# Shaping a nanobody against a bacterial DNA damage inducible protein

The target, a bacterial DNA damage inducible protein: MRTIAYTTRFKKDVKKIQKSGKDMEKLKTVVRLLEIGEVLPAHYKDHTLLGNYRERRECHIEPDWLLIYKLKGEHIIFERTGTHAELFS

The starting nanobody: QVQLQESGGGTVQPGGSLKLSCSAAPEPGIFIFLMGWFRQAPGQEREFVAGINWLGSRTYYADSVKGRFTISRDNAMNAVYLQMNSVKAEDTAVYYCAASEDWDVEAFIRNPQYWGQGTQVTVSS

Predicted starting complex, target first:
């Protein structure tokens, strides 16, 4: 089981997502899988990011609901969640 | 606002078991990150008993209850439970469900944002 950290931006993103009416259980499911170190099912399309997000990973909770995180040894840092427009504008 | 409703209080013999339940009904736009239990015995200050995060993956216990009490949650029901085993006379208290939007565990242990009405647990020999 990994140790978890949340960035300040992630905390703000989560509050925004909840206010928008998204199904928070979907986010909880993915976060729990990543915490225990399980390989995400293929439909989450988990992959590494390039450029300014080098060393980060991205997965899709829904087609336009992304989760960006960083693995650092036995630590996982949740950095962002939201739509493509919100995260990459 | 968050409505917290406790249930399951009552009288139990020393060495016995009791399970407390708490359900949360937050208003739209309120995200509860931490929930837990506090207790207050007559003539004493309210003290932290146990806490659990939004995932159910991290639990926190006061030293006085470690190994005897177990906190758990049902994420779908937004409900939290306290399984009290091997109870002692000093566990007699009013038990309060508590919740916070704050992600800081130390702040929760010190002073949570939302409180239930409390349920009496009496350990009598």
């Amino acid at each position: 089981m990994r140790t978890i950290a949340y960035t300040t931006r992630f905390k703000k993103d989560v509050k925004k997502i909840q206010k928008s009416g998204k199904d928070m259980e979907k986010l909880k499911t993915v976060v729990r899988l990543l915490e225990i170190g399980e390989v995400l099912p293929a439909h989450y399309k988990d992959h590494t990011l390039l450029g300014n997000y080098r060393e980060r990973r991205e997965c899709h909770i829904e087609p336009d609901w992304l989760l960006i995180y960083k693995l650092k040894g036995e630590h996982i840092i949740f950095e962002r969640t939201g739509t493509h427009a919100e995260l990459f504008s | 606002q968050v409505q917290l409703q406790e249930s399951g209080g009552g009288t139990v013999q020393p060495g016995g078991s009791l399970k407390l339940s708490c359900s949360a009904a937050p208003e739209p736009g309120i995200f509860i990150f931490l929930m837990g239990w506090f207790r207050q015995a007559p003539g004493q200050e309210r003290e932290f008993v146990a806490g659990i995060n939004w995932l159910g993956s991290r639990t926190y216990y006061a030293d006085s209850v470690k190994g005897r009490f177990t906190i758990s949650r049902d994420n779908a029901m937004n409900a939290v439970y306290l399984q009290m085993n091997s109870v002692k006379a000093e566990d007699t208290a009013v038990y309060y469900c508590a919740a916070s939007e704050d992600w800081d565990v130390e702040a929760f242990i010190r002073n949570p944002q939302y409180w239930g009405q409390g349920t009496q647990v009496t350990v009598s020999s």

The target site combines an N-terminal loop and strand, including Tyr6, with helical residues from Phe10 to Ile36. It offers nonpolar side chains among lysines, arginines and glutamates. The nanobody meets it with three loops, CDR1, CDR2 and CDR3.

Numbering runs sequentially along each chain, without an antibody scheme. Each step alters the parent sequence, meaning the best binder so far. All structures and outcomes here are computed predictions, and none comes from an assay.

## 1. Arg58Phe and Trp103Tyr

Where does the Arg58Phe, Trp103Tyr variant land relative to the parent sequence?

Prediction: Far below it.

In the parent, CDR2's Arg58 forms a salt bridge with target Glu35 and hydrogen-bonds to the target's Arg2 backbone. CDR3's Trp103 rests against target Tyr6, Lys11 and Val14. The variant cannot be placed reliably. Phenylalanine cannot make arginine's polar bonds, though either substitution could be responsible.

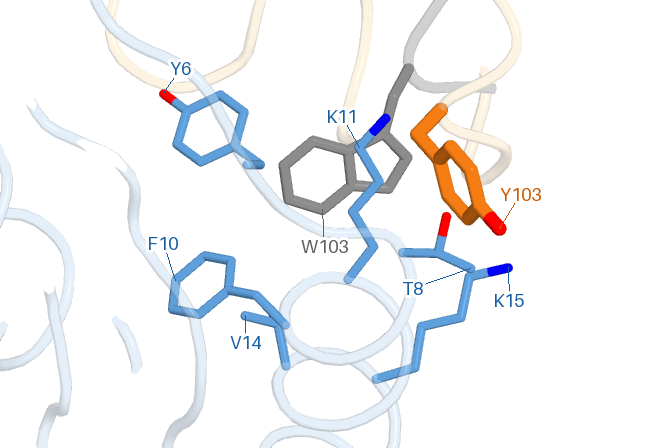
Trp103Tyr near target Tyr6, Lys11 and Val14, with the old side chain gray, the new one orange and target residues blue. These views use one predicted model apiece and draw its polar contacts as dashes; the discussion ignores those that don't recur across predictions.

## 2. Phe31Val and Asp102Asn

What is the net effect of Phe31Val with Asp102Asn?

Prediction: A gain in binding, and both are carried forward.

In CDR1, valine keeps phenylalanine's packing against target Val14 and Gln18 but trades Met24 for Lys15. The backbone hydrogen bond to target Gln18 passes from binder residue 31 to Gly29. CDR3's residue 102 has no lasting contact in either form. Neither substitution can take sole credit.

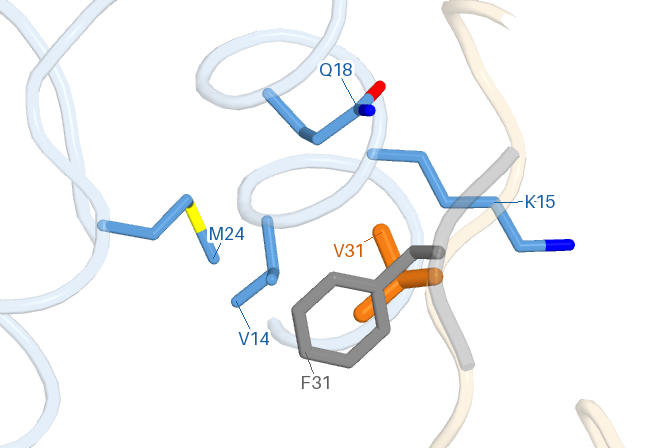
Phe31Val beside target Val14, Lys15, Gln18 and Met24.

## 3. Leu55Val

Is the Leu55Val version a better binder than the parent sequence?

Prediction: Yes, far better, and it becomes the parent.

Both side chains at this CDR2 position touch target Lys28, Val31 and Arg32. Nearby, binder Asn53 gains a hydrogen bond to target Glu35, and binder Trp54 reaches target Phe10 and Val14. The smaller valine probably lets the loop settle better, outweighing a lost salt bridge between binder Glu101 and target Lys15.

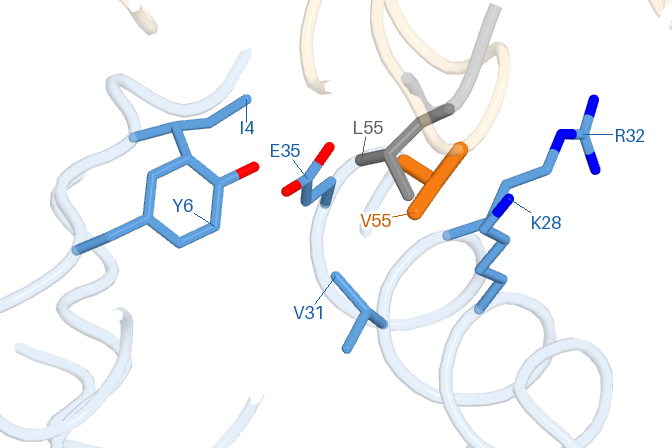
Leu55Val among target Lys28, Val31 and Arg32.

## 4. Ile30Gln and Val55Tyr

True or false: Ile30Gln with Val55Tyr weakens binding?

Prediction: True, it becomes much weaker.

CDR1's Gln30 makes a backbone hydrogen bond to target Gln18, which isoleucine only grazes. Tyr55 keeps valine's partners and adds hydrogen bonds to target Tyr6 and Glu35, but binder Trp54 and Asn53 lose their respective bonds to those residues. The bulky ring may displace its neighbours.

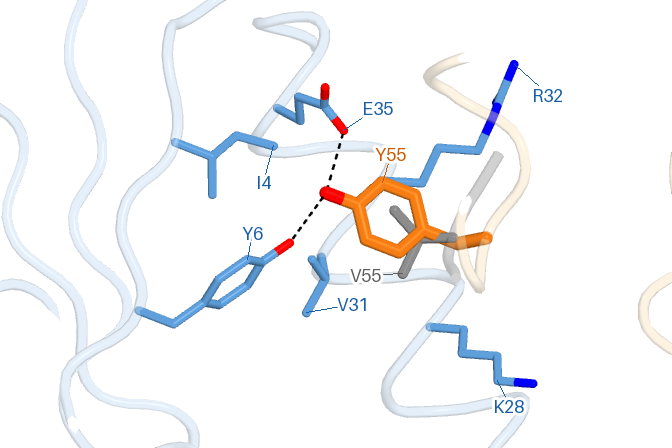
Val55Tyr with target Tyr6, Val31, Arg32 and Glu35.

## 5. Val31Phe

Where does the Val31Phe reversal stand against the parent sequence?

Prediction: On par, so valine stays.

Phenylalanine touches target Met24 instead of Lys15, and binder Gly29 loses its bond to target Gln18. Either nonpolar side chain seems adequate here, which cautions against crediting valine for step 2.

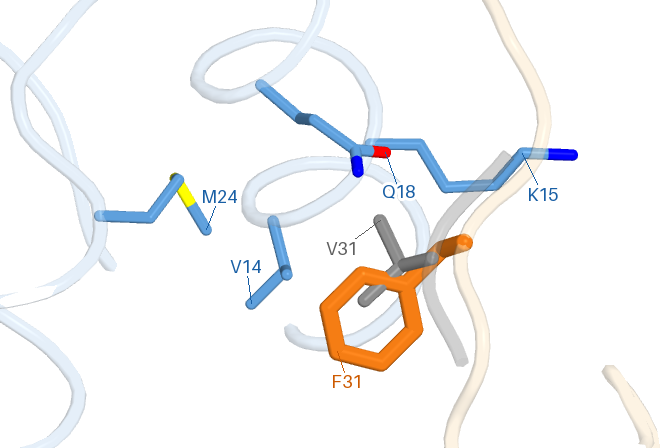
Val31Phe facing target Val14, Lys15, Gln18 and Met24.

## 6. Trp54Met and Ser57Val

What do Trp54Met and Ser57Val together do to binding?

Prediction: They bring a large net loss.

In CDR2, Trp54 lies against target Tyr6, Phe10, Val14, Leu27 and Lys28 and hydrogen-bonds to that tyrosine, while Ser57 bonds to target Glu35. No dependable complex emerges for the variant. Losing the broad ring, the serine hydroxyl or both could explain this.

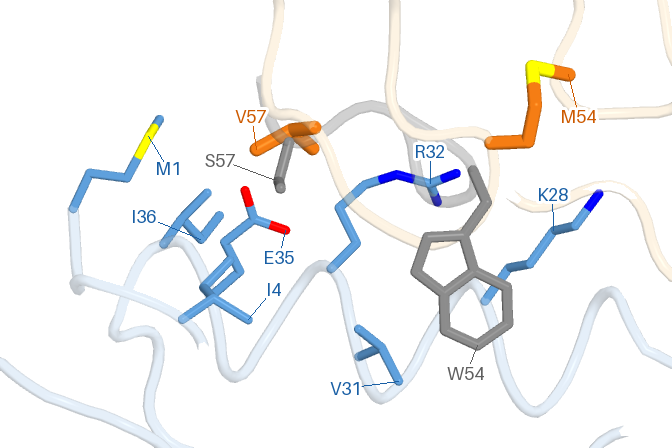
Trp54Met and Ser57Val near target Lys28, Val31 and Glu35.

## 7. Trp103Tyr and Asp104Arg

Does Trp103Tyr with Asp104Arg give a better binder?

Prediction: Yes, and both join the parent sequence.

Tyr103 keeps target Tyr6 and exchanges Lys11 for Ala5. Binder Phe33 now covers target Tyr6 and Lys11, and binder Glu101 regains its salt bridge to target Lys15. Residue 104 makes no stable contact before or after, so any effect of its charge reversal is presumably indirect. The two contributions cannot be separated.

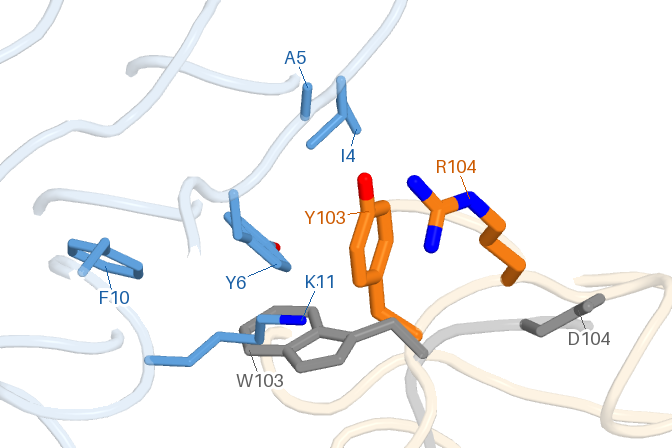
Trp103Tyr and Asp104Arg with target Ala5, Tyr6 and Lys11.

## 8. Val55Gln

True or false: Val55Gln makes a weaker binder?

Prediction: True, by a wide margin.

Valine's packing on target Lys28, Val31 and Arg32 gives way to an uncertain placement. Lysine and arginine have hydrocarbon stems beneath their charged tips, so this patch probably suits a compact nonpolar group better than a longer amide.

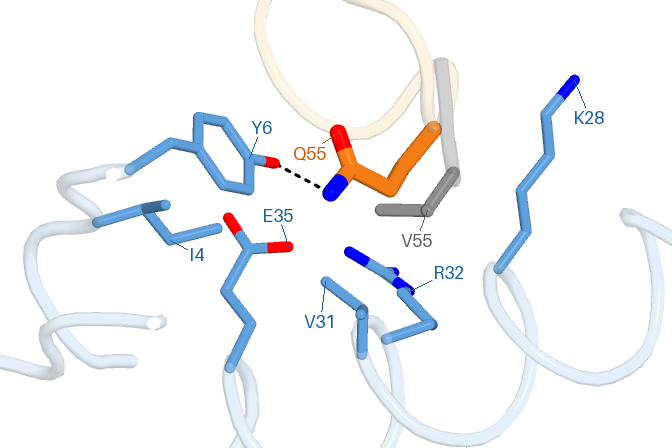
Val55Gln beside target Lys28, Val31 and Arg32.

## 9. Val55Glu and Tyr103Met

Where does Val55Glu with Tyr103Met rank?

Prediction: Far below the parent sequence.

Glutamate might seem a partner for target Lys28 and Arg32, yet no trustworthy binding arrangement appears. Polarity at binder position 55 may again be costly, although removing the ring that meets target Ala5 and Tyr6 could also matter.

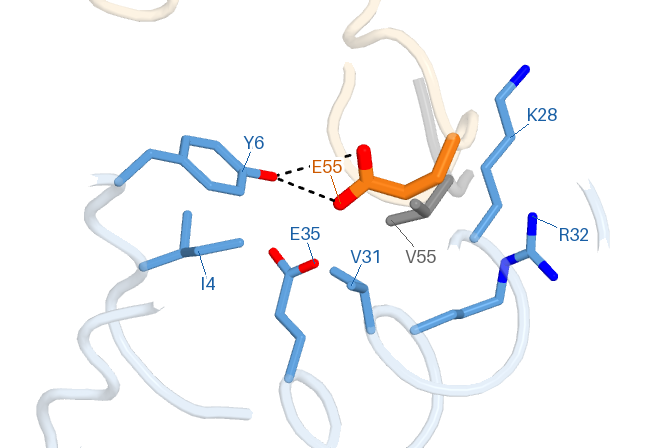
Val55Glu near target Lys28, Val31 and Arg32.

## 10. Gly29Val and Asn53Arg

What is the net result of Gly29Val with Asn53Arg?

Prediction: A large loss in binding.

The parent's Gly29 backbone bonds to target Gln18, and its Asn53 to target Glu35. The variant's position on the target is unresolved. Valine may restrict CDR1's backbone, or arginine may be too long despite its complementary charge.

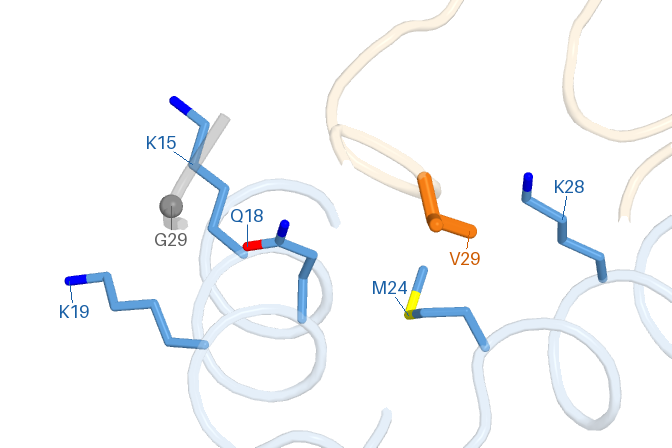
Gly29Val, laid onto the parent's pose, near target Lys15, Gln18 and Lys19.

## 11. Val31Phe and Val55Leu

Is a version with Val31Phe and Val55Leu the better binder?

Prediction: No, it is much poorer.

Phe31 adds target Met24, and Leu55 trades packing on target Arg32 for a backbone hydrogen bond. Binder Asn53 releases target Glu35, and binder Trp54 leaves target Phe10, undoing gains from step 3. Since Val31Phe alone is neutral in step 5, leucine is the likelier cause.

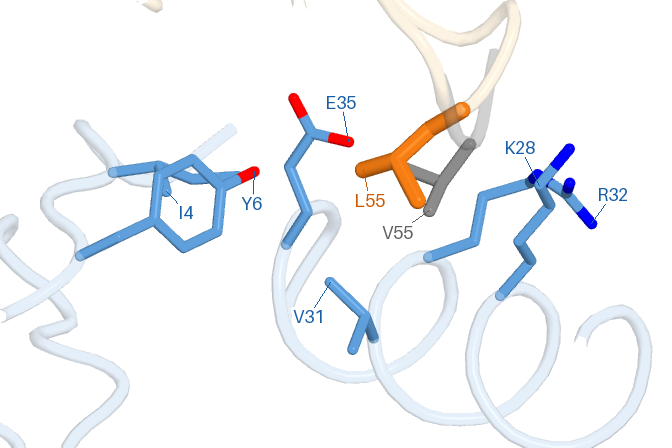
Val55Leu with target Lys28, Val31, Arg32 and Glu35.

## 12. Asn53His and Tyr103Met

True or false: Asn53His with Tyr103Met weakens binding?

Prediction: True, and greatly.

His53 engages target Tyr6 in place of Glu35, while Met103 keeps target Tyr6 but loses Ala5. Despite new contacts elsewhere, binder Trp54 loses target Phe10 and Leu27, suggesting a less well seated ring.

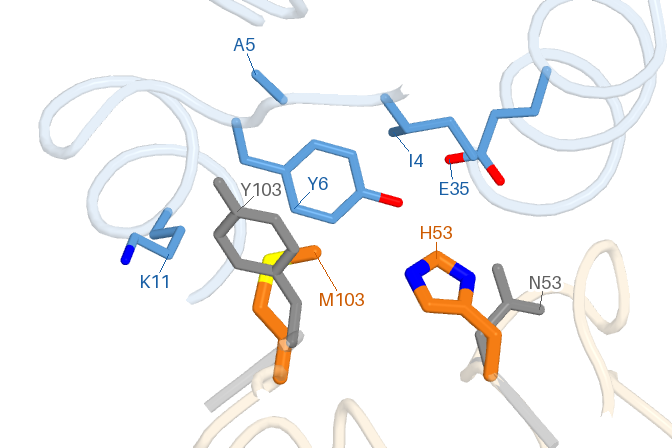
Tyr103Met and Asn53His around target Ala5, Tyr6 and Glu35.

## 13. Pro28Ile

Where does Pro28Ile land relative to the parent sequence?

Prediction: About level, so proline stays.

CDR1's proline only brushes target Gln18 and Lys19, whereas isoleucine rests against that lysine. This extra packing apparently adds little.

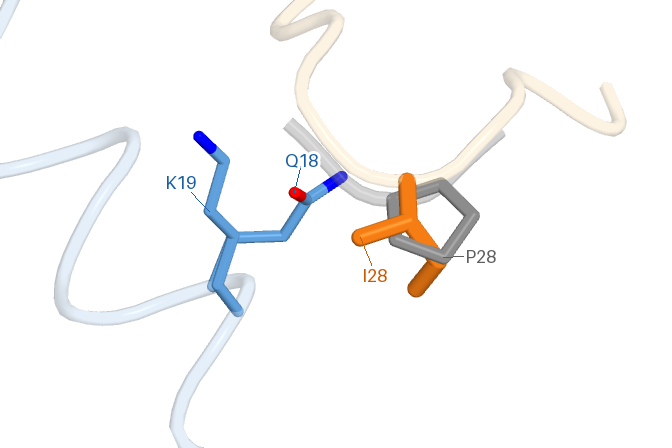
Pro28Ile beside target Gln18 and Lys19.

## 14. Val31Phe and Arg58Asp

How does binding change overall with Val31Phe and Arg58Asp?

Prediction: It falls steeply.

Phe31 again adds target Met24. Arg58 lies along target Met1 and Ile4 and bonds to the target backbone at Arg2 and Glu35, whereas Asp58 scarcely reaches Ile4. Given step 5, suspicion falls on the short, negative aspartate.

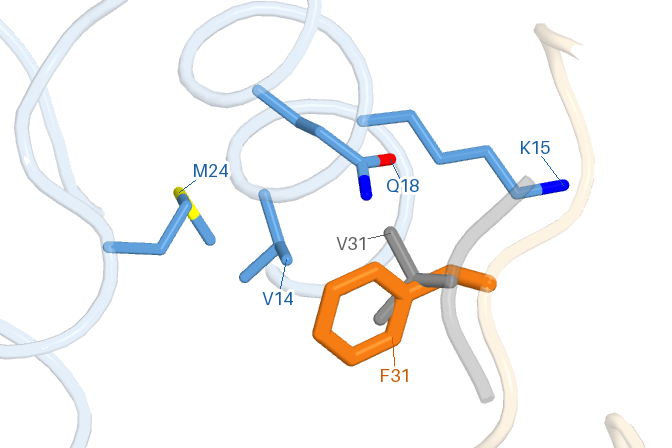
Val31Phe among target Val14, Lys15, Gln18 and Met24.

## 15. Asn53Thr and Arg58Pro

Does Asn53Thr with Arg58Pro bind better than the parent sequence?

Prediction: No, far more poorly.

Neither new residue holds a steady contact, and binder Ser57 also loses its hydrogen bond to target Glu35. CDR2's polar network seems to unravel, though either substitution could start this.

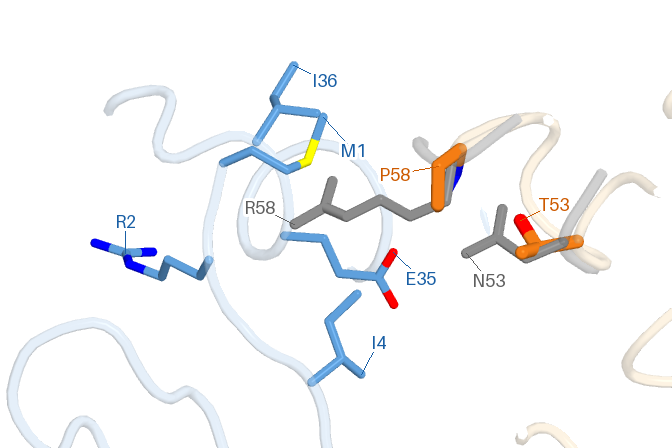
Arg58Pro and Asn53Thr near target Met1, Arg2, Ile4 and Glu35.

## 16. Ser57Tyr and Tyr103His

True or false: Ser57Tyr with Tyr103His makes a weaker binder?

Prediction: True, much weaker.

Tyr57 spreads over target Arg32, Glu35 and Ile36 but lacks serine's hydrogen bond, and binder Arg58 loses its bond to the target's Glu35 backbone. His103 keeps target Tyr6 but not Ala5. The added packing apparently fails to repay these losses.

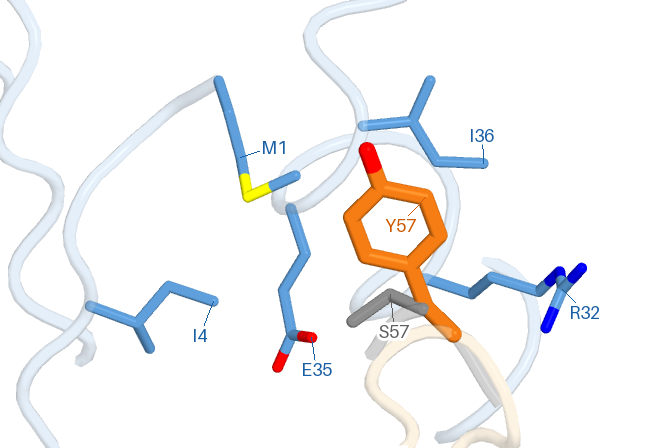
Ser57Tyr against target Arg32, Glu35 and Ile36.

## What this target wants

The best design comes from step 7 and carries Phe31Val, Leu55Val, Asp102Asn, Trp103Tyr and Asp104Arg. It is predicted to bind far better than the start, with a confidently modelled interface.

Its sequence: QVQLQESGGGTVQPGGSLKLSCSAAPEPGIVIFLMGWFRQAPGQEREFVAGINWVGSRTYYADSVKGRFTISRDNAMNAVYLQMNSVKAEDTAVYYCAASENYRVEAFIRNPQYWGQGTQVTVSS

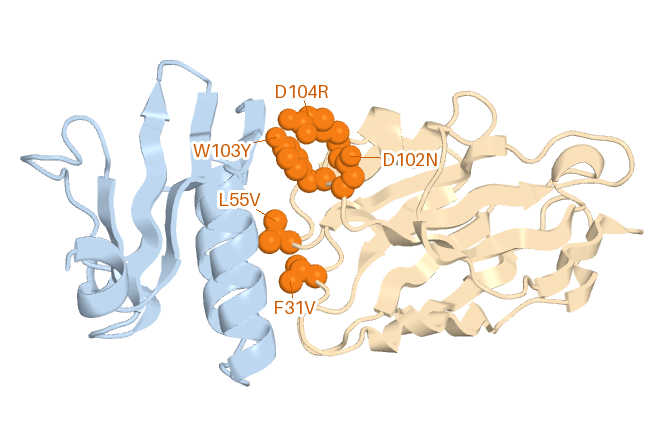
The whole final complex, with the target pale blue, the binder pale orange and side chains that differ from the start as orange spheres.

The predictions favor an interface centred on the binder's CDR2. The clearest preference is for compact, nonpolar valine at position 55. Beside it, Trp54 supplies a broad aromatic ring, the small polar Asn53 and Ser57 bond to target Glu35, and the long Arg58 reaches the target's N-terminus. These four are changed only in paired substitutions, so their individual importance is inferred.

On the flanks, the favored binder sets Tyr103 and Phe33 against target Tyr6, Gly29 against target Gln18, and Glu101 against target Lys15. CDR1 allows some freedom, accepting valine or phenylalanine at 31 and proline or isoleucine at 28.

The predictions disfavor larger or polar residues at binder position 55, and variants that gain new contacts at the expense of Trp54's packing or the hydrogen bonds around target Glu35.